# Side-chain replacements in a minibinder against a DUF4468 domain-containing protein

The target was a DUF4468 domain-containing protein.

Target sequence: MKKLLLFLTLSTIFVNAQSFKLSPDGIINEKDTAKNYIVLDFADKSQAELFKATRMYLQKQFNSPDNVISIVDNDQIVVNAVAKYAVSNLDYTYQDIYTFKDGKIKYQPTIKYLQTNSNYSSSKLPYRGFDGIYNDNGQLNRENLKEPLEKYLNSKLTQIKTGIQKELTDNNF

Starting minibinder: SREELKVALTALGEYAEEVQEENAKYGSSFQFDKEKLMRDIDGMSAEELAETISDILVLLRDQQLQVAKARIAEGLAAA

Computed backbone of the complex, before any changes:
């Protein structure tokens, strides 16, 4: 009997999930730290389909969508909004940019600031600065915020991808 | 007593306003609404007064920590 050579492929479980992490200069792509965005792939979908699905998804997320959503043709959607109590009981003030091409959505989140909630006081915690997540020297300053912010951002990324896919399924014209 | 807590909270509110002014020099965005506190204080129970004192102390401790961190960073940069 011939002994078959065991082909030992190192089957790397190919984890194709992209994620965000924090850096001193902003939110970055964990797998490509030169990028401040993630590209969502939607094979066989046109730019116009992706724009429409994304617009419909986003309009359902806000009480007054016209106040937070800005549109540049079928090319780009910009969201400027506040998520109340989103991270460690802080309000999350942000800008999200969606850029559309055939088969792809470029998703770029930006933290503007976090804001404290108190009856008699408030602070706007910048991304970088004296009272920021990072200090002016680029060192992590508010150590307890990094992991919760990263978790929030990546949970939101999953919700966005799922929500856009649902709109594409429900309105696949 | 409730009156002792009101005196303490009034003094704490004055100090928080001083911290706001002083820490603005470091670029702090900390804002304290002393006028709102003074409007509300007479209607607070002893429990509400104590809780408000505790909440303000937490915020002031955070401001002290941020100033200390900034001074340490300045000292390291100067070395």
């Amino acid at each position: 009997m011939k002994k078959l050579l065991l082909f030992l492929t190192l089957s790397t479980i190919f984890v194709n999930a992209q994620s965000f992490k924090l850096s001193p200069d902003g939110i970055i792509n964990e797998k490509d730290t030169a990028k401040n965005y993630i590209v969502l792939d939607f094979a066989d979908k046109s730019q116009a389909e992706l724009f429409k699905a994304t617009r419909m998804y986003l309009q359902k997320q806000f009480n007054s969508p016209d106040n937070v959503i800005s549109i540049v043709d079928n090319d780009q959607i910009v969201v400027n909004a506040v998520a109340k109590y989103a991270v460690s009981n802080l309000d999350y003030t942000y800008q999200d940019i969606y850029t559309f091409k055939d088969g792809k959505i470029k998703y770029q989140p930006t933290i503007k600031y976090l804001q404290t909630n108190s009856n008699y006081s408030s602070s706007k915690l910048p991304y970088r600065g004296f009272d920021g997540i990072y200090n002016d020297n680029g060192q992590l300053n508010r150590e307890n915020l990094k992991e919760p912010l990263e978790k929030y951002l990546n949970s939101k990324l999953t919700q966005i991808k799922t929500g856009i896919q649902k709109e594409l399924t429900d309105n696949n014209f | 007593s409730r009156e002792e807590l009101k005196v303490a909270l009034t003094a704490l509110g004055e100090y928080a306003e001083e911290v706001q002014e002083e820490n603005a020099k470091y670029g702090s965005s900390f804002q304290f609404d002393k006028e709102k506190l003074m409007r509300d204080i007479d209607g607070m129970s002893a429990e509400e007064l104590a809780e408000t004192i505790s909440d303000i102390l937490v915020l002031l401790r955070d401001q002290q920590l941020q100033v200390a961190k900034a001074r340490i960073a300045e000292g390291l940069a100067a070395a």

Nothing was measured in a lab: every structure and every outcome here was a computational prediction.

1. The first mutant, Q66K, changed a glutamine in binder helix 4 that lay against target Phe130 and hydrogen-bonded to target Asn141. When it was introduced, predicted binding was greatly weakened. The binder could no longer be placed reliably, so the starting design remained the parent sequence. A positive charge may have been unwelcome near target Arg142.

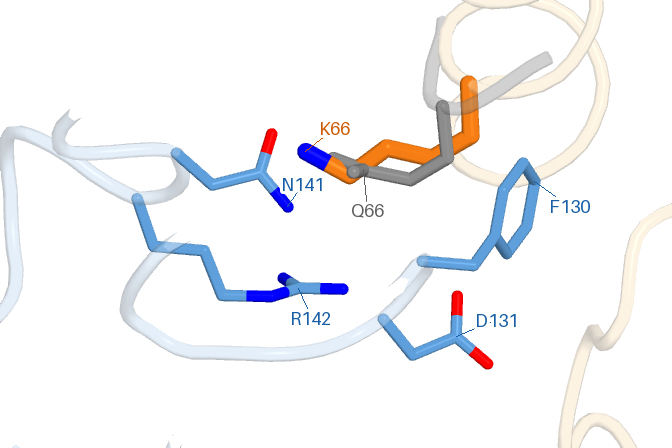
Q66K beside target Phe130, Asn141 and Arg142, with the old side chain gray, the new one orange and target residues blue. Dashes in these pictures mark polar contacts in a single prediction; the text goes by what most predictions agree on, which may be fewer bonds.

2. S29R and Q66G changed both Gln66 and a binder loop serine that touched target Lys124 and hydrogen-bonded to its backbone. With both swapped in, the design ended up a far weaker binder in the prediction. No trustworthy arrangement emerged, and neither replacement could be blamed alone.

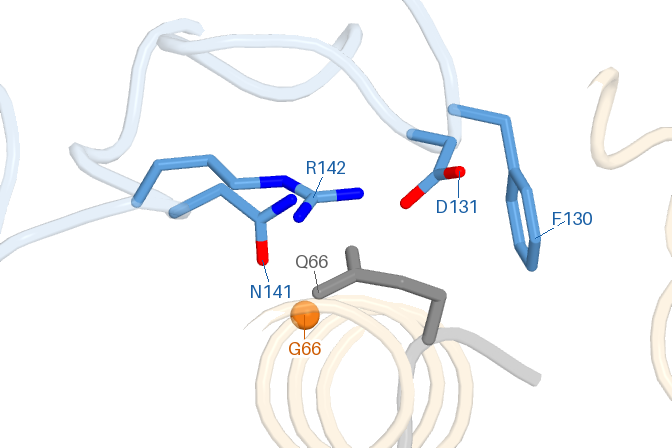
Q66G with target Phe130, Asp131, Asn141 and Arg142.

3. F30Q and Q66V paired another change at Gln66 with one at binder loop residue Phe30, which rested on target Ser121. They yielded a binder expected to grip much less firmly than the parent sequence. Its position was too uncertain for contacts to explain the loss, though every mutant so far had given up Gln66.

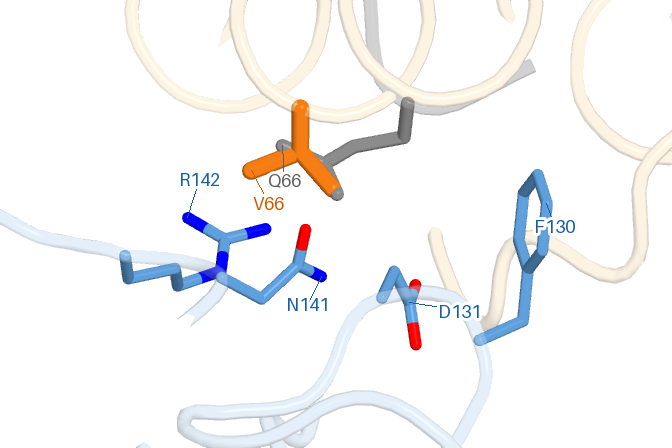
Q66V with target Phe130, Asp131, Asn141 and Arg142.

4. D40I replaced an aspartate in binder helix 2 that both touched and hydrogen-bonded to target Tyr120. When it was introduced, predicted binding was left essentially unchanged, and it was not kept. Isoleucine only grazed target Asn119 and Tyr120, and several other contacts disappeared. Binder Ile56 now met Tyr120, perhaps compensating.

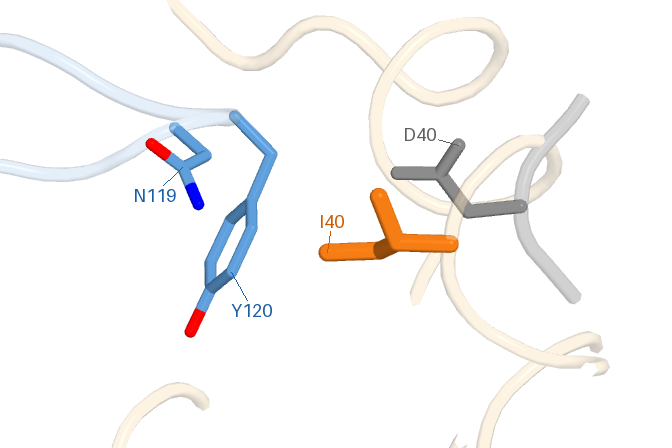
D40I with target Asn119 and Tyr120.

5. Y26N removed a ring in binder helix 1 that leaned on target Phe130. With asparagine swapped in, the mutant was predicted to bind much like the parent sequence, which stayed in place. The smaller side chain still reached Phe130, suggesting that this contact did not need an aromatic ring.

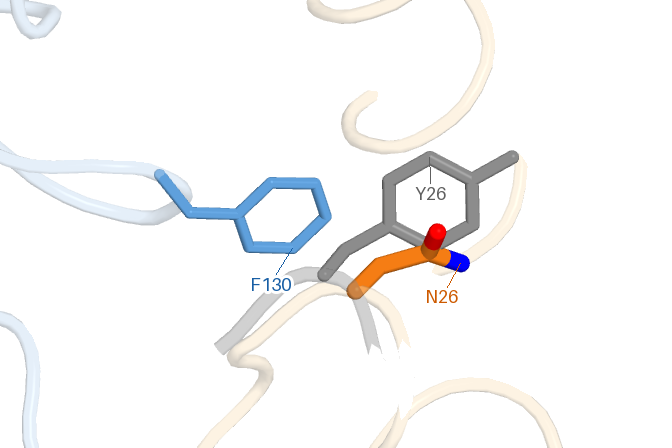
Y26N with target Phe130.

6. Q66I put a branched hydrocarbon where binder Gln66 had met target Phe130 and Asn141. It yielded a binder modelled to grip less firmly. Isoleucine touched target Phe130 and Arg142 but lost the Asn141 hydrogen bond, and binder Asp62 lost its salt bridge to Arg142. New bonds from binder Ser29 to target Asp131 apparently did not cover the cost. In this arrangement, position 66 seemed to prefer a neutral amide.

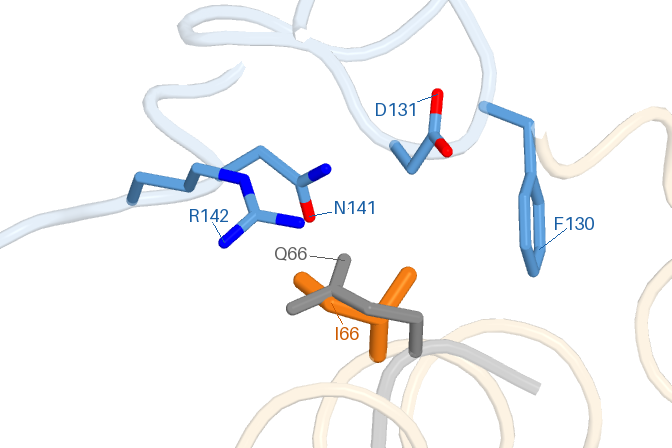
Q66I with target Phe130, Asn141 and Arg142.

7. F32H changed a binder loop phenylalanine that sat against target Tyr120. When it was introduced, predicted binding improved, and this mutant became the parent sequence. Histidine hydrogen-bonded to the backbone of Tyr120 and to target Ser121, so a polar ring may have suited this loop. Elsewhere, binder Ser29 gained a bond to target Asp131, and binder Leu59 reached Ser121.

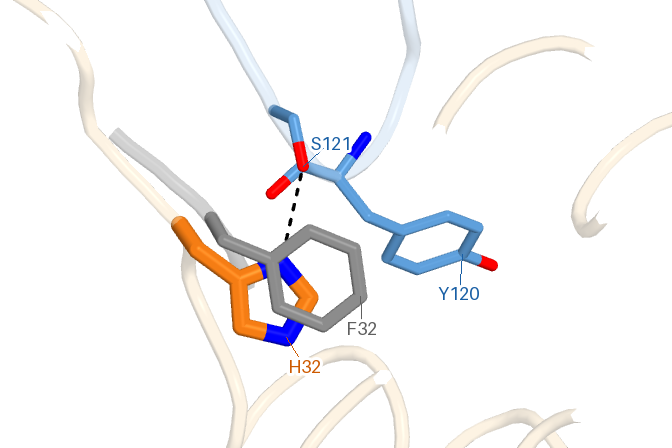
F32H with target Tyr120 and Ser121.

8. S29H and D62E altered the binder serine bonded to target Lys124 and Asp131, along with the helix 4 aspartate paired with target Arg142. Swapping them in left a much weaker predicted binder. Glutamate kept the salt bridge, while histidine touched target Lys124 and Pro126 without serine's hydrogen bonds. Losing those bonds was a plausible cause, but the replacements were not tested separately.

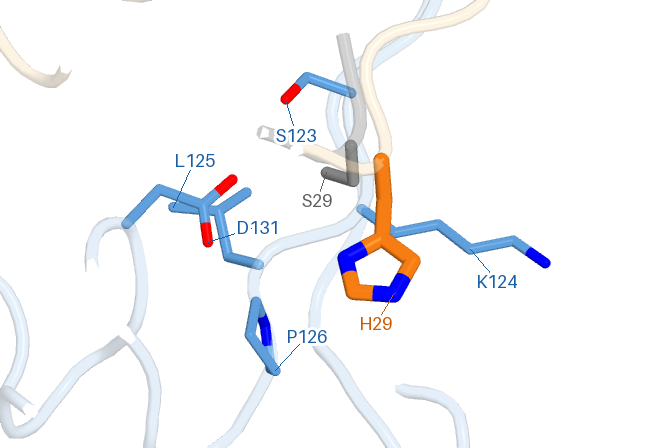
S29H with target Lys124, Pro126 and Asp131.

9. F30H made the binder ring resting on target Ser121 polar. It yielded a design computed to hold the target less firmly. Histidine hydrogen-bonded to target Ser123 and the backbone of target Ser122, but binder Ser29 lost a bond to target Asp131. New hydrogen bonds must repay the cost of shedding water, and these may not have done so.

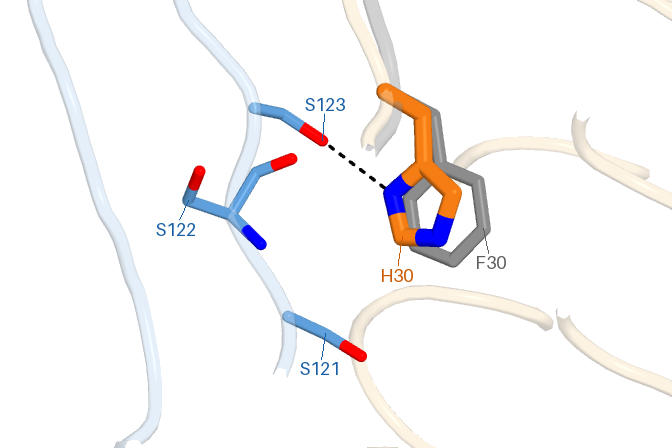
F30H with target Ser121, Ser122 and Ser123.

10. D62L removed the binder charge that paired with target Arg142. When it entered the parent sequence, predicted binding fell sharply. Leucine held Arg142 only through a backbone hydrogen bond, and binder Val67 and Ala70 left target Phe130. The salt bridge had probably helped to position helix 4.

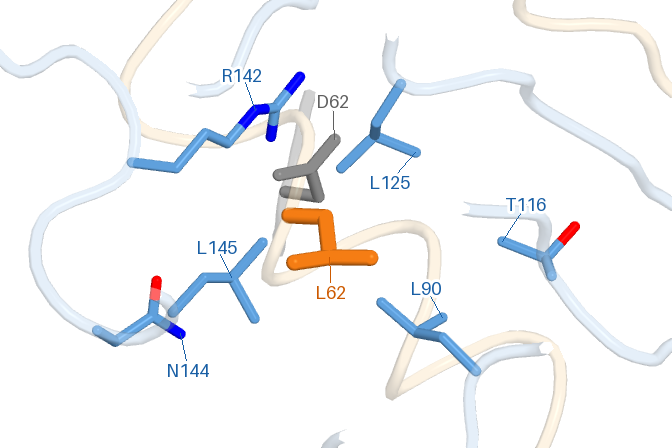
D62L with target Leu90, Arg142 and Leu145, the old binder overlaid on the new pose.

11. D40M put a long, flexible side chain in place of the binder aspartate bonded to target Tyr120. With methionine swapped in, the design ended up a far weaker binder by prediction. No dependable complex formed in the model. The missing hydrogen bond seemed an incomplete explanation, since isoleucine had been tolerated in an earlier parent sequence; extra length may have mattered.

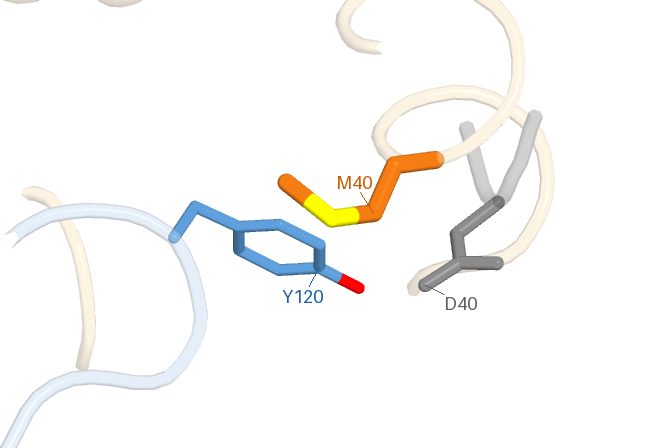
D40M with target Tyr120, the mutant overlaid on the earlier design's pose.

12. E4A, in binder helix 1, and R61N, in the loop before helix 4, changed two residues with no consistent target contact. Together they yielded a binder predicted to grip more firmly, and both were carried forward. The binder shifted, and its Asn61 settled against target Arg142. Binder Asn23 met target Phe130, while binder Ser28 and Ser29 bonded to target Asp131 and Ser123, respectively, as some older loop contacts lapsed. The new contact pointed to position 61, although a contribution from E4A could not be excluded.

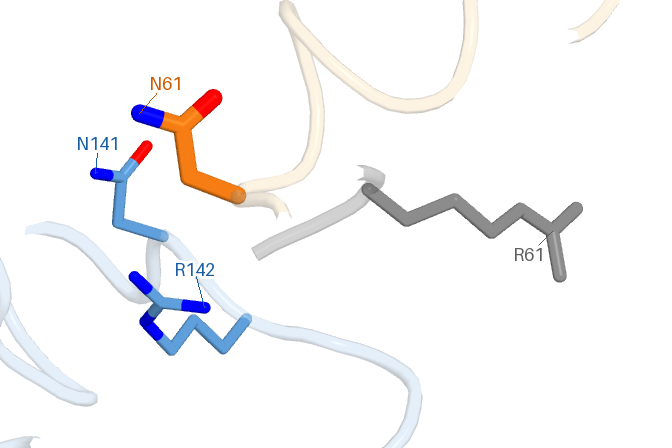
R61N with target Asn141 and Arg142, the old binder overlaid on the new pose.

13. N61I exchanged the binder amide lying against target Arg142 for a hydrophobic group. When it was introduced, modelled binding weakened. Isoleucine found no lasting contact, and the binder shifted again, trading the new contacts of its Asn23, Ser28 and Ser29 for older ones. Position 61 therefore appeared to influence how the whole binder sat.

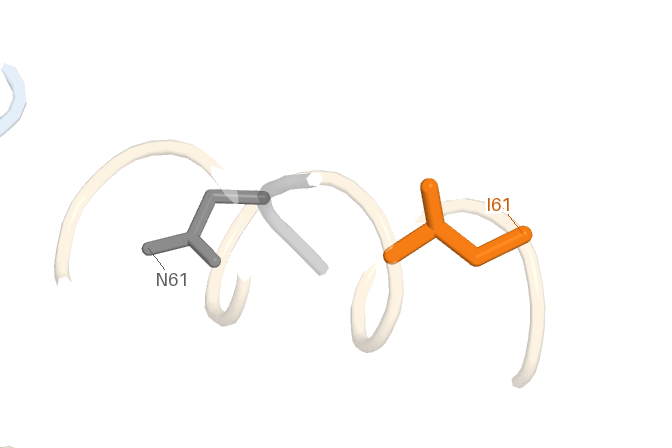
N61I, the old binder overlaid on the new pose, with no target residue near enough to draw.

14. S28K and N61E put charges at binder loop residue Ser28, which met target Phe130 and Asp131, and at binder Asn61, beside target Arg142. Swapping them in gave a weaker predicted binder. Lysine kept both neighbors but lost the hydrogen bond to Asp131. Glutamate gained a salt bridge to Arg142 and a bond to target Asn141, yet sat near the negative Asp131. Repulsion may have offset those gains, though either replacement could have been responsible.

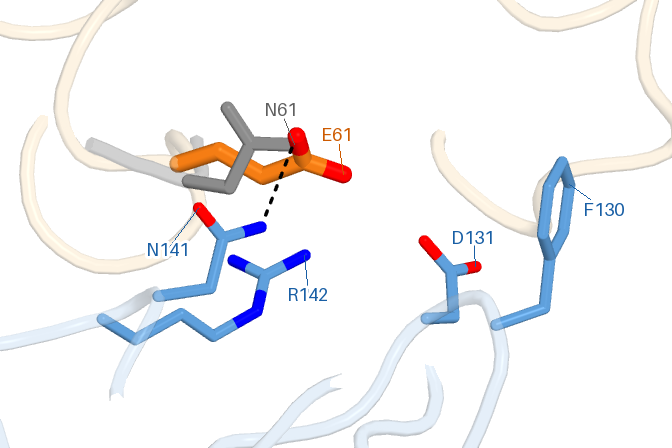
N61E with target Asp131, Asn141 and Arg142.

15. D40E lengthened the binder aspartate at target Tyr120 by one carbon while keeping its charge. It yielded a binder expected to grip far less firmly. As with methionine, the placement was unreliable. Given that the more compact isoleucine had been tolerated, length seemed more important here than charge.

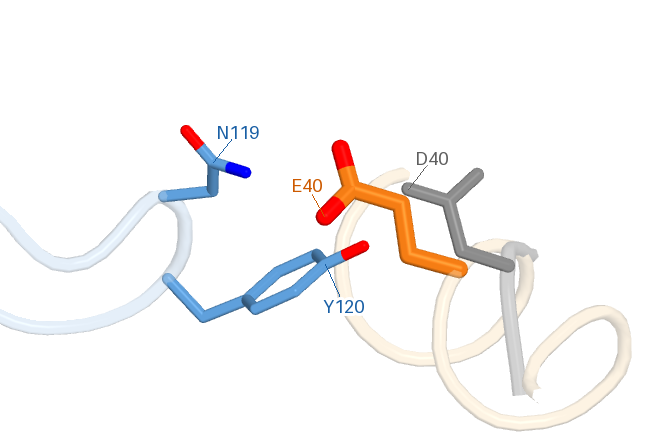
D40E with target Asn119 and Tyr120, the mutant overlaid on the earlier design's pose.

16. H32F restored the binder's original phenylalanine where histidine had hydrogen-bonded to target Tyr120 and Ser121. When it was introduced, predicted binding improved, and it was kept. The ring rested on Tyr120 again, and binder Ser29 regained a bond to target Asp131. The contacts did not clearly explain the reversal from mutant 7, but the preferred ring may have depended on the shift that accompanied E4A and R61N.

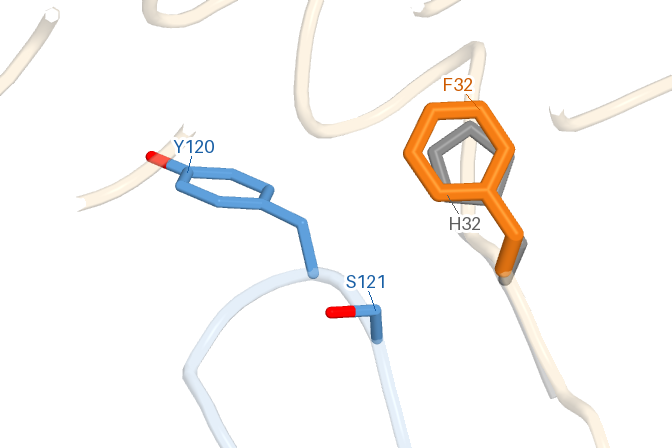
H32F with target Tyr120 and Ser121.

Mutant 16 was the best design overall. It differed from the start only by E4A and R61N, yet was predicted to bind far better, with a confidently modelled interface.

Final sequence: SREALKVALTALGEYAEEVQEENAKYGSSFQFDKEKLMRDIDGMSAEELAETISDILVLLNDQQLQVAKARIAEGLAAA

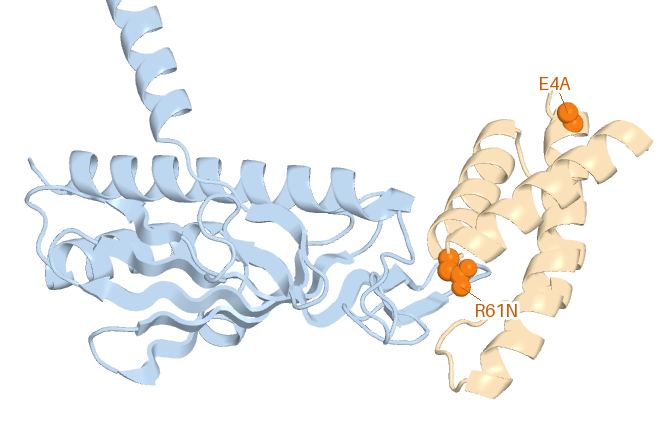
The final complex, with the target pale blue, the binder pale orange and side chains that differ from the start as orange spheres.

The predictions favored a binder whose Gln31 and Asp33 paired backbone to backbone with target Ser122 and Tyr120. Binder Phe32, Lys36, Leu37, Asp40, Met44 and Thr52 surrounded that tyrosine. Position 40 called for a short side chain rather than methionine or glutamate, while the best ring at position 32 depended on the rest of the sequence. At position 30, phenylalanine fared better than histidine.

Around target Phe130 and Asp131, the favored design used small, hydrogen-bonding serines at binder positions 28 and 29, and position 26 tolerated losing its ring. Near target Arg142, the predictions preferred a neutral, polar Asn61 and an acidic Asp62 on the binder, with its Val58 and Leu59 providing nearby hydrophobic contact. They argued against hydrophobic replacements at 61 or 62. They also favored keeping binder Gln66, although it was tested only in the starting design and was not among the final contacts.